The target is a cupin from Deinococcus.

Target sequence: MPSRARPEAPPPLNLARLAAGAPGAWVVLPGAEVRVLAMDGKQAGPSESGWLVCLTGEALIDLSEGDFVRLRASEAHRLTPADDWEALPVKAGTVLMLVPDGQQ

Starting minibinder sequence: MIFKLEGLSPIERIVVDHLFERRGRPGFDAERALQRIRIAMEATLFSEAAIEAFGEIIADITDDPEYLERYDELRKEYLKAQEERRRQ

A model of the two together, with the target as the first chain:
């Protein structure tokens, strides 16, 4: 009889629902450094390099000297370690994801 | 806290409060305020109270009539687009 060793696939994570479990706080994905945020107000960003991604909704990422980046769903902005940034949701239901560089 | 903020939805309050807070910071001029307002208006529907608050923020940043006229044009474009949305 053939052996049937089928690995069980974990169920997919709904990132918006995961973030909504703790609105206003970054939630770390299991086993990773990636974080998601369901916005309920403006949020100062950590001083980390990586990618800031808008999963749903829309945010303005305020940078130094009055500059900003418009971040719509499916868009990403490159963060550097020196960046001092603050995210502002401009649409209800905005969810961001922070994908840090692989610094150890 | 100003009485006008009591009629704002949570998202409206977040945006208006942010602009108010930034209006006195170096490098935050009327142009930058208008850019943010335009994007916010494209992303979300704002009440008359919020639209009035945006105008007050611009007038607080600058006395230049050119910027006040640009906001009035933006407000008119927004209201026209909002009216078209209601007809659907």
């Amino acid at each position: 009889m053939p052996s049937r060793a089928r690995p069980e696939a974990p169920p997919p994570l709904n990132l918006a629902r995961l973030a909504a479990g703790a609105p206003g706080a970054w939630v770390v994905l299991p086993g990773a450094e990636v974080r998601v945020l369901a916005m309920d107000g403006k949020q100062a960003g950590p001083s980390e390099s990586g990618w800031l991604v808008c999963l749903t909704g829309e945010a303005l990422i305020d940078l130094s000297e009055g500059d900003f980046v418009r971040l719509r769903a499916s868009e990403a902005h490159r963060l550097t370690p020196a960046d001092d940034w603050e995210a502002l949701p401009v649409k209800a239901g905005t969810v961001l994801m922070l994908v840090p560089d692989g610094q150890q | 806290m100003i009485f006008k903020l009591e009629g704002l939805s949570p998202i409206e309050r977040i945006v208006v409060d942010h602009l108010f807070e930034r209006r006195g910071r170096p490098g935050f001029d009327a142009e930058r305020a208008l850019q943010r307002i335009r994007i916010a208006m494209e992303a979300t529907l704002f009440s008359e109270a919020a639209i009035e608050a945006f105008g007050e923020i611009i007038a607080d940043i600058t006395d230049d009539p050119e910027y006040l006229e640009r906001y009035d044009e933006l407000r008119k474009e927004y209201l026209k687009a909002q009216e078209e949305r209601r007809r659907q």

All structures and outcomes here are computed predictions, with no laboratory measurement behind them.

## Mutant 1: E21K

E21K gives a worse predicted binder. In the starting design, Glu21 on the binder's second helix forms a salt bridge with Lys42 in a target loop. With lysine in its place, the complex cannot be modelled with confidence, so there are no new contacts to compare. A likely cause is repulsion, since a pair of opposite charges becomes a pair of positive ones. The starting design remains the running best.

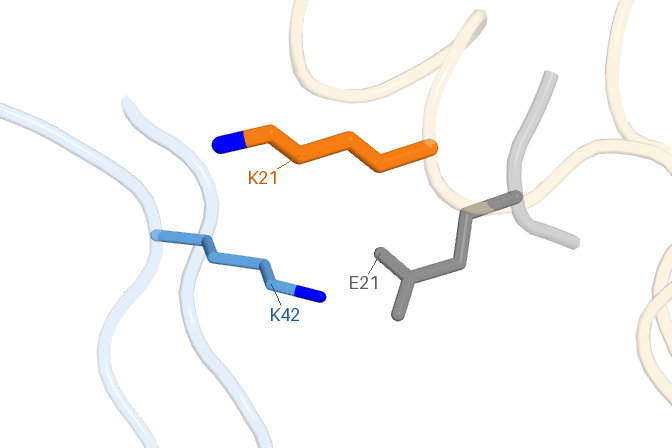
E21K beside target Lys42, with the old side chain in gray, the new one in orange and the target residue in blue. In every panel, a dashed line is a polar contact in that particular model; the text goes by what most predictions agree on, which may be fewer bonds.

## Mutant 2: I11T

When I11T is introduced into the running best, predicted binding declines. Ile11, also on the second helix, rests against target Pro89, Val90 and Lys91, whereas the threonine mutant has no reliable placement on the target. Threonine keeps the branched shape of isoleucine but is smaller and carries a hydroxyl, so it probably covers this largely nonpolar patch less well. The mutation is dropped.

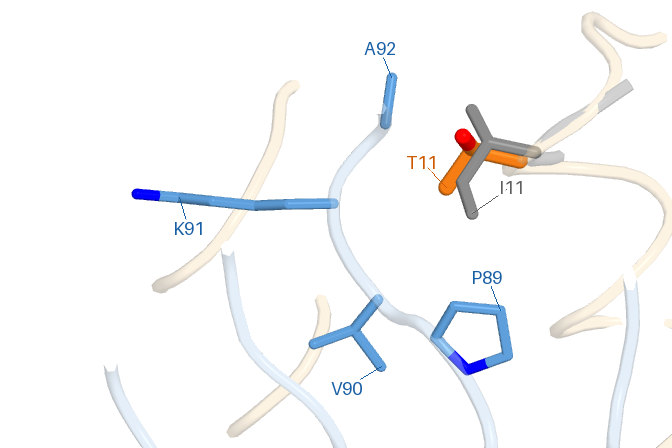
I11T with target Pro89, Val90, Lys91 and Ala92.

## Mutant 3: G27E/R36Y

For G27E/R36Y, computed binding is about steady. Gly27, in a binder loop, only grazes target Glu65 and Gly66, and the new glutamate lies against Glu65. On the binder's third helix, Arg36 contacts target Leu60 and Phe68, forms a salt bridge with Asp62 and hydrogen-bonds to the Gly66 backbone. Tyrosine keeps the nonpolar contacts and gives up those polar links for packing and a hydrogen bond with Asp62.

Other contacts shift in both directions: binder Ile14 gains target Leu88, for example, while binder Val15 loses target Val90. The mutations may each be neutral or may offset one another, and the pair is not carried forward.

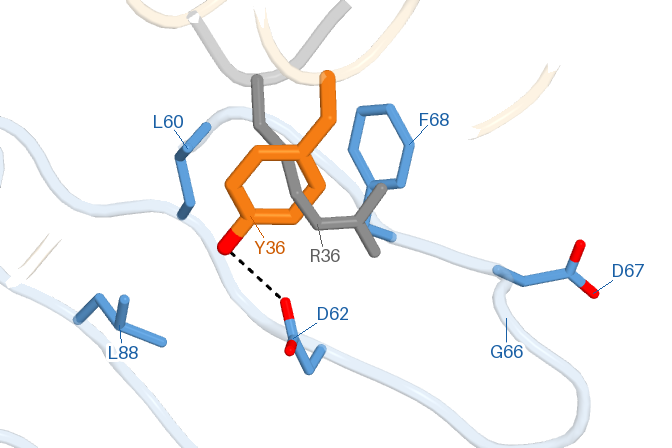
R36Y among target Leu60, Asp62, Gly66, Asp67, Phe68 and Leu88.

## Mutant 4: E21Q

For binding to the target, E21Q is predicted to be inconsequential. The salt bridge from binder Glu21 to target Lys42 becomes a hydrogen bond from glutamine. A neutral polar partner thus seems sufficient for Lys42, which suggests that E21K suffers more from adding a positive charge than from removing a negative one. The running best keeps Glu21.

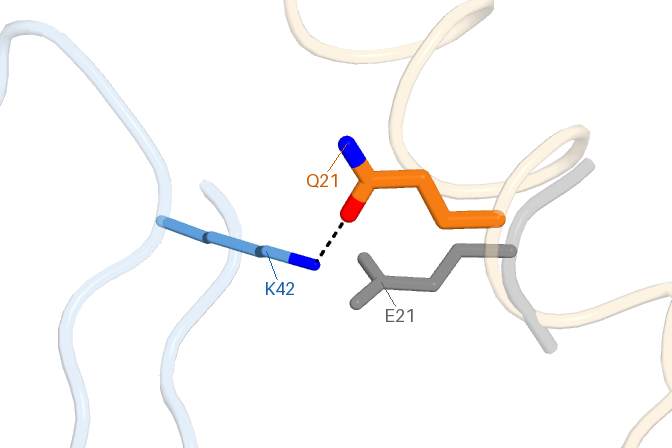
E21Q beside target Lys42.

## Mutant 5: R32K/R36Y

With R32K/R36Y, modelled binding comes out stronger than for the running best. Arg32, on the binder's third helix, forms a salt bridge with target Asp67, touches Gly66 and hydrogen-bonds to the backbone of Glu65 and Gly66. Lysine retains all of this except the hydrogen bond to Gly66, and also meets target Phe68. Binder Tyr36 again trades the arginine's polar links for a hydrogen bond to target Asp62, and now lies against Leu60, Asp62, Phe68 and Leu88.

Further off, binder Ile14, Phe28 and Ala43 gain contacts, while binder Arg22 loses its salt bridge to target Glu86 and binder Gln35 and Ile39 leave target Phe68. An aromatic ring with a hydroxyl plausibly suits a surface where an aspartate sits among hydrophobic residues. However, R36Y brings no gain alongside G27E and R32K is not tested alone, so the credit belongs to the pair. This mutant becomes the running best.

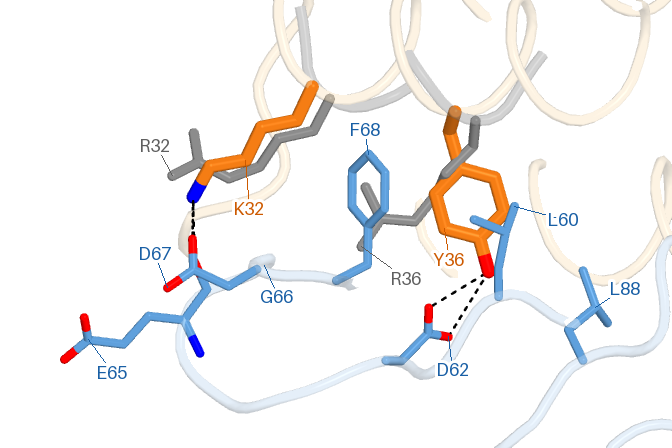
R32K/R36Y with target Leu60, Asp62, Glu65, Gly66, Asp67, Phe68 and Leu88.

## Mutant 6: P26R

P26R brings essentially no change in predicted binding. Pro26, in the binder loop ahead of the third helix, makes only glancing contact with target Glu65 and Gly66. Arginine reaches Glu65 and forms a salt bridge. Such a pair at the edge of an interface may gain little, because water already solvates both charges well. Proline stays.

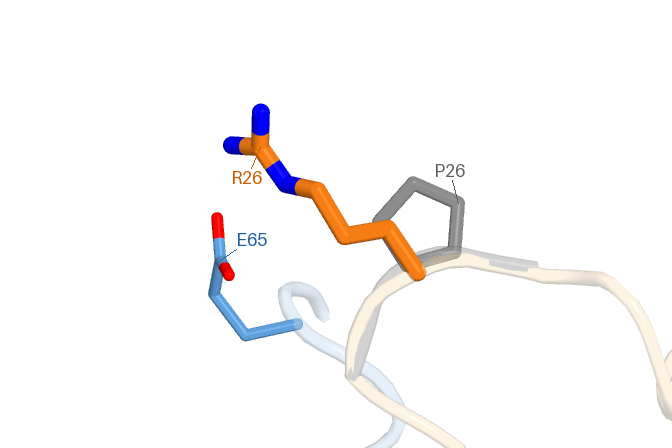
P26R beside target Glu65.

## Mutant 7: I11L

When I11L enters the running best, predicted binding improves. Leucine meets the same target residues as isoleucine: Pro89, Val90 and Lys91. Nearby, binder Ala40 takes over from binder Val15 in touching target Val90, and binder Ile14 loses target Leu88.

These exchanges do not clearly explain the gain. Leucine has the same size and nonpolar character but branches one carbon further from the backbone, which may fit the patch better, and it is generally more at home in a helix. I11L is carried forward with R32K/R36Y.

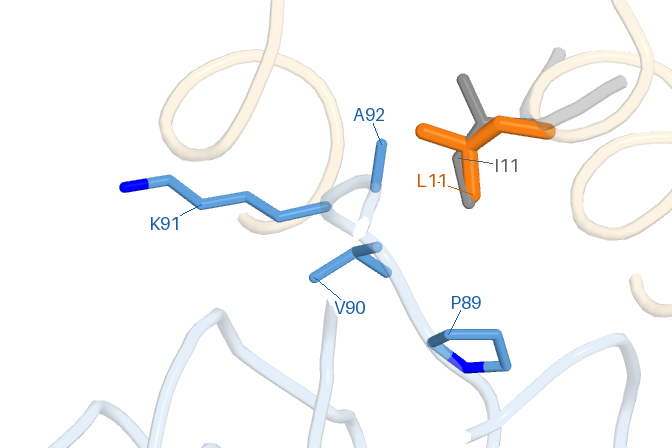
I11L with target Pro89, Val90, Lys91 and Ala92.

## Mutant 8: P26R

For P26R, now in the design containing Leu11, expected binding is steady. Arginine once more replaces the proline's marginal contact with a salt bridge to target Glu65. The same result in both backgrounds shows that an added salt bridge need not improve a design. The running best is unchanged.

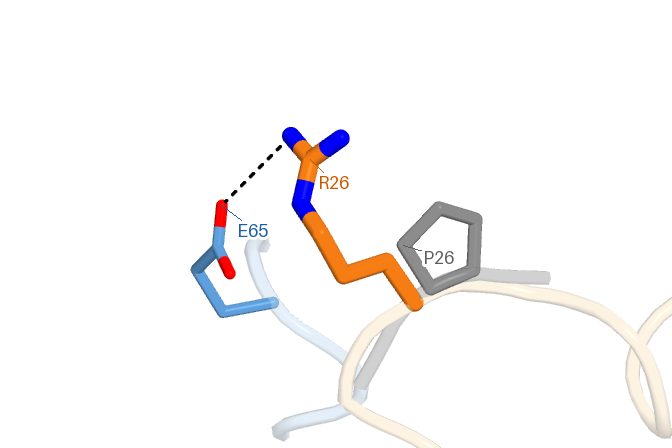
P26R and target Glu65.

## Mutant 9: G27Y

For binding to the target, G27Y is predicted to be harmful. Where the binder's loop glycine only brushes target Glu65 and Gly66, tyrosine leans on Glu65. Binder Ile14 regains target Leu88, but binder Phe28 loses target Gly66 and binder Ala40 loses target Val90. The bulky ring may unsettle this loop. A strict need for glycine seems less likely, since glutamate is tolerated here in the company of R36Y. Gly27 is retained.

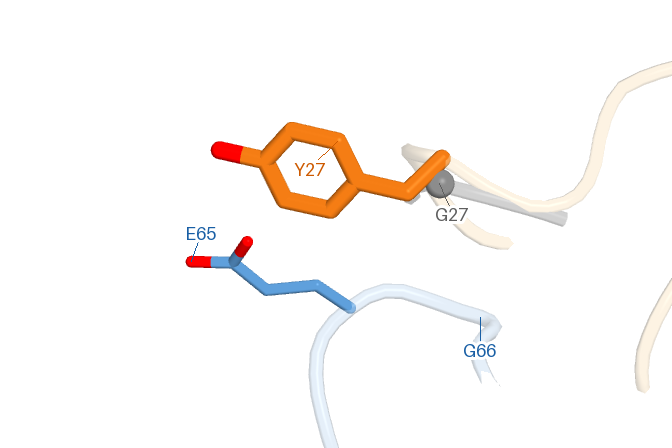
G27Y beside target Glu65 and Gly66.

## Mutant 10: L11R

With L11R, computed binding comes out far weaker than for the running best. Binder Leu11 covers target Pro89, Val90 and Lys91, while arginine touches only Lys91 and Ala92. Binder Ala40 also parts from target Val90. The likely cost is the lost nonpolar contact with proline and valine, perhaps compounded by a positive charge near target Lys91. Leucine stays.

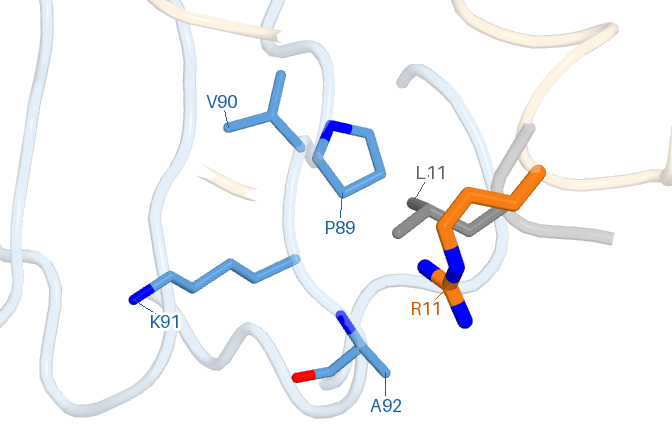
L11R with target Pro89, Val90, Lys91 and Ala92.

## Mutant 11: L11S

L11S gives a much worse predicted binder. Serine keeps no consistent contact with the target, so the leucine's hold on target Pro89, Val90 and Lys91 disappears. Binder Ala40 again loses target Val90, although binder Ile14 picks up target Leu88. Because serine is uncharged, the result suggests that removing the hydrophobic side chain is enough to do serious damage. The mutation is discarded.

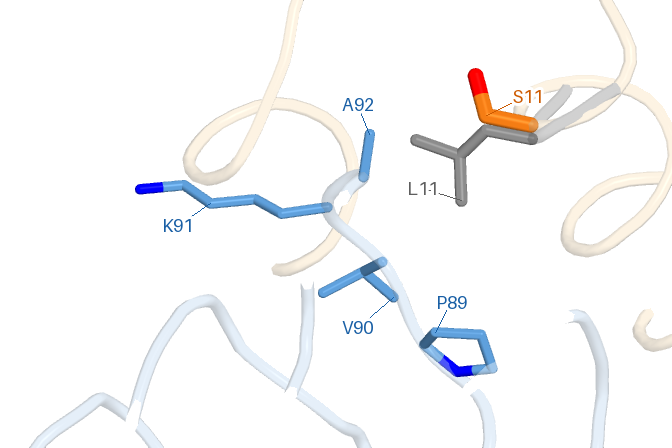
L11S with the target segment from Pro89 to Ala92.

## Mutant 12: A43I/T44K

When A43I/T44K is introduced, modelled binding declines sharply. Ala43, at the end of the binder's third helix, sits against target Val90 and Lys91, and isoleucine instead meets Glu58, Leu60 and Val90. In the following binder loop, Thr44 skims target Val90, while lysine finds no lasting partner.

Binder Ile14 and His18 gain contacts, but binder Leu11 loses target Val90, and target Asp62 loses both its packing with binder Arg22 and its hydrogen bond with binder Tyr36. One reading is that extra bulk at position 43 shifts the binder on the target, though the lysine could also be responsible. Neither mutation is kept.

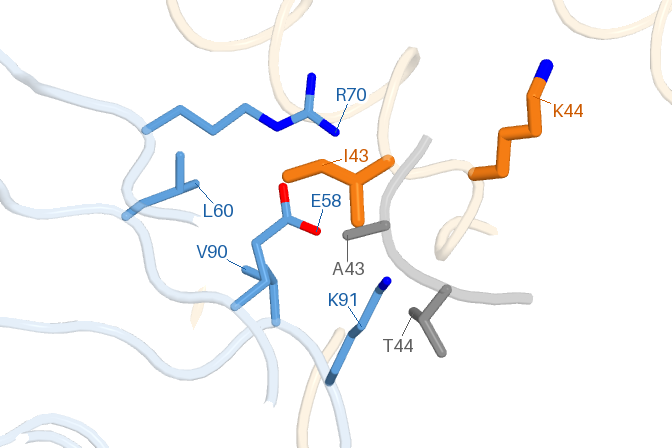
A43I/T44K with target Glu58, Leu60, Arg70, Val90 and Lys91.

## Mutant 13: I39Q

For I39Q, predicted binding is far lower. Ile39, on the binder's third helix, lies against Leu60 and Arg70 on the target's strands. Glutamine touches target Phe68 and Arg70 and hydrogen-bonds to the latter, but loses Leu60. The new hydrogen bond apparently cannot repay the loss of hydrophobic cover over that leucine. The running best stands.

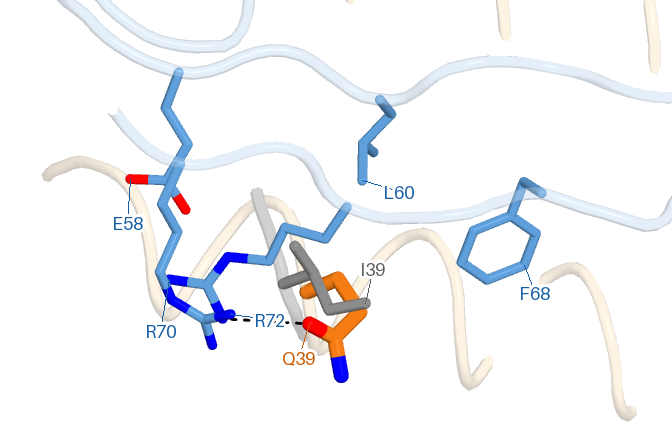
I39Q with target Glu58, Leu60, Phe68, Arg70 and Arg72.

## Mutant 14: L11K

For binding to the target, L11K is predicted to be very harmful. Lysine gives up the leucine's contacts with target Pro89, Val90 and Lys91 and scarcely reaches Ala92. Binder Ala40 loses target Val90 as well. As with arginine, a long chain ending in a charge seems a poor substitute for a compact hydrophobic group. Leu11 is retained.

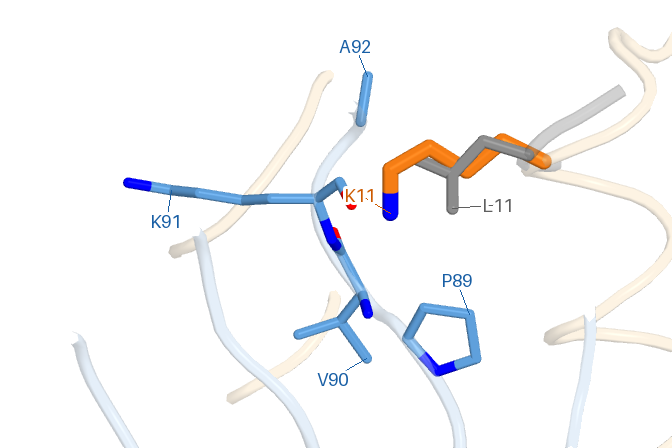
L11K with target Pro89, Val90, Lys91 and Ala92.

## Mutant 15: I39Y

With I39Y, computed binding comes out stronger than for the running best. Tyrosine preserves the isoleucine's contacts with target Leu60 and Arg70 and adds Phe68, which binder Gln35 now touches too. Glutamine at position 39 also reaches Phe68, so that contact alone is unlikely to explain the gain. More probably, the broad ring succeeds by spanning Phe68 and Arg70 while still covering Leu60. I39Y joins the running best.

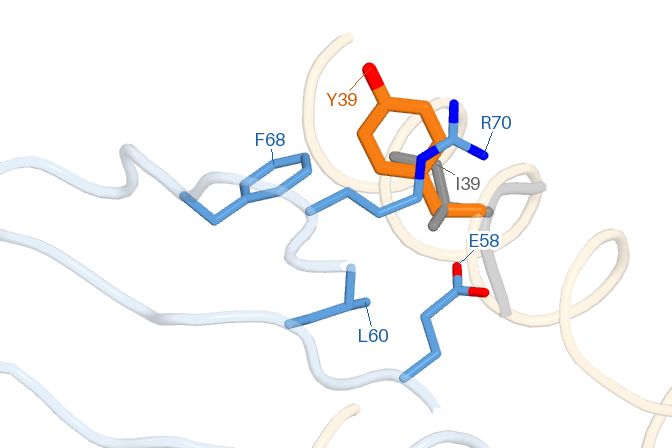
I39Y with target Glu58, Leu60, Phe68 and Arg70.

## Mutant 16: L11K

L11K, now in the design containing Tyr39, gives a worse predicted binder. Lysine again leaves target Pro89, Val90 and Lys91 for a faint contact with Ala92. Binder Ile14 also loses target Pro89, and binder Ala43 loses target Glu58. The improvement on the third helix does not appear to remove the need for a hydrophobic residue at position 11, and the mutation is dropped.

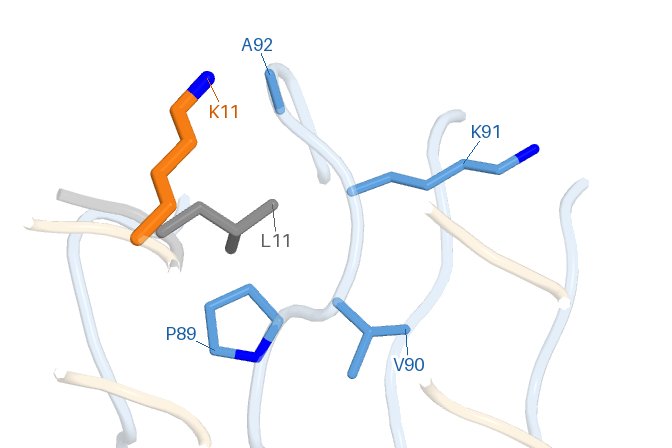
L11K with the target segment from Pro89 to Ala92.

## The final design and the target's preferences

The best design overall is mutant 15, which carries I11L/R32K/R36Y/I39Y. It is predicted to bind far better than the starting design, and its interface is modelled with confidence.

Final sequence: MIFKLEGLSPLERIVVDHLFERRGRPGFDAEKALQYIRYAMEATLFSEAAIEAFGEIIADITDDPEYLERYDELRKEYLKAQEERRRQ

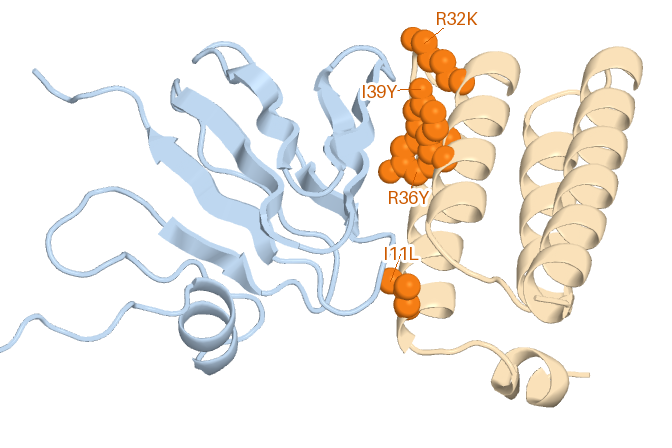
The whole final complex, with the target in pale blue, the binder in pale orange and the side chains of I11L/R32K/R36Y/I39Y as orange spheres.

The predictions favor a binder that covers the target's nonpolar surface and supplies polar partners around it. At target Pro89, Val90 and Lys91, they favor an aliphatic side chain at binder position 11, with leucine ahead of isoleucine. Over target Leu60, Phe68 and Arg70, they favor a large ring at binder position 39, where tyrosine surpasses isoleucine. Binder Lys32 and Tyr36 are favored as a pair, the lysine bridging to target Asp67 and the tyrosine covering target Leu60, Phe68 and Leu88 while hydrogen-bonding to Asp62. Opposite target Lys42, either glutamate or glutamine serves at binder position 21.

The predictions disfavor small polar or positively charged residues at binder position 11, lysine at 21, tyrosine at 27, glutamine at 39 and the combination A43I/T44K. An extra salt bridge to target Glu65 brings no computed benefit, and a new hydrogen bond appears to be a poor trade when it costs hydrophobic contact with target Leu60.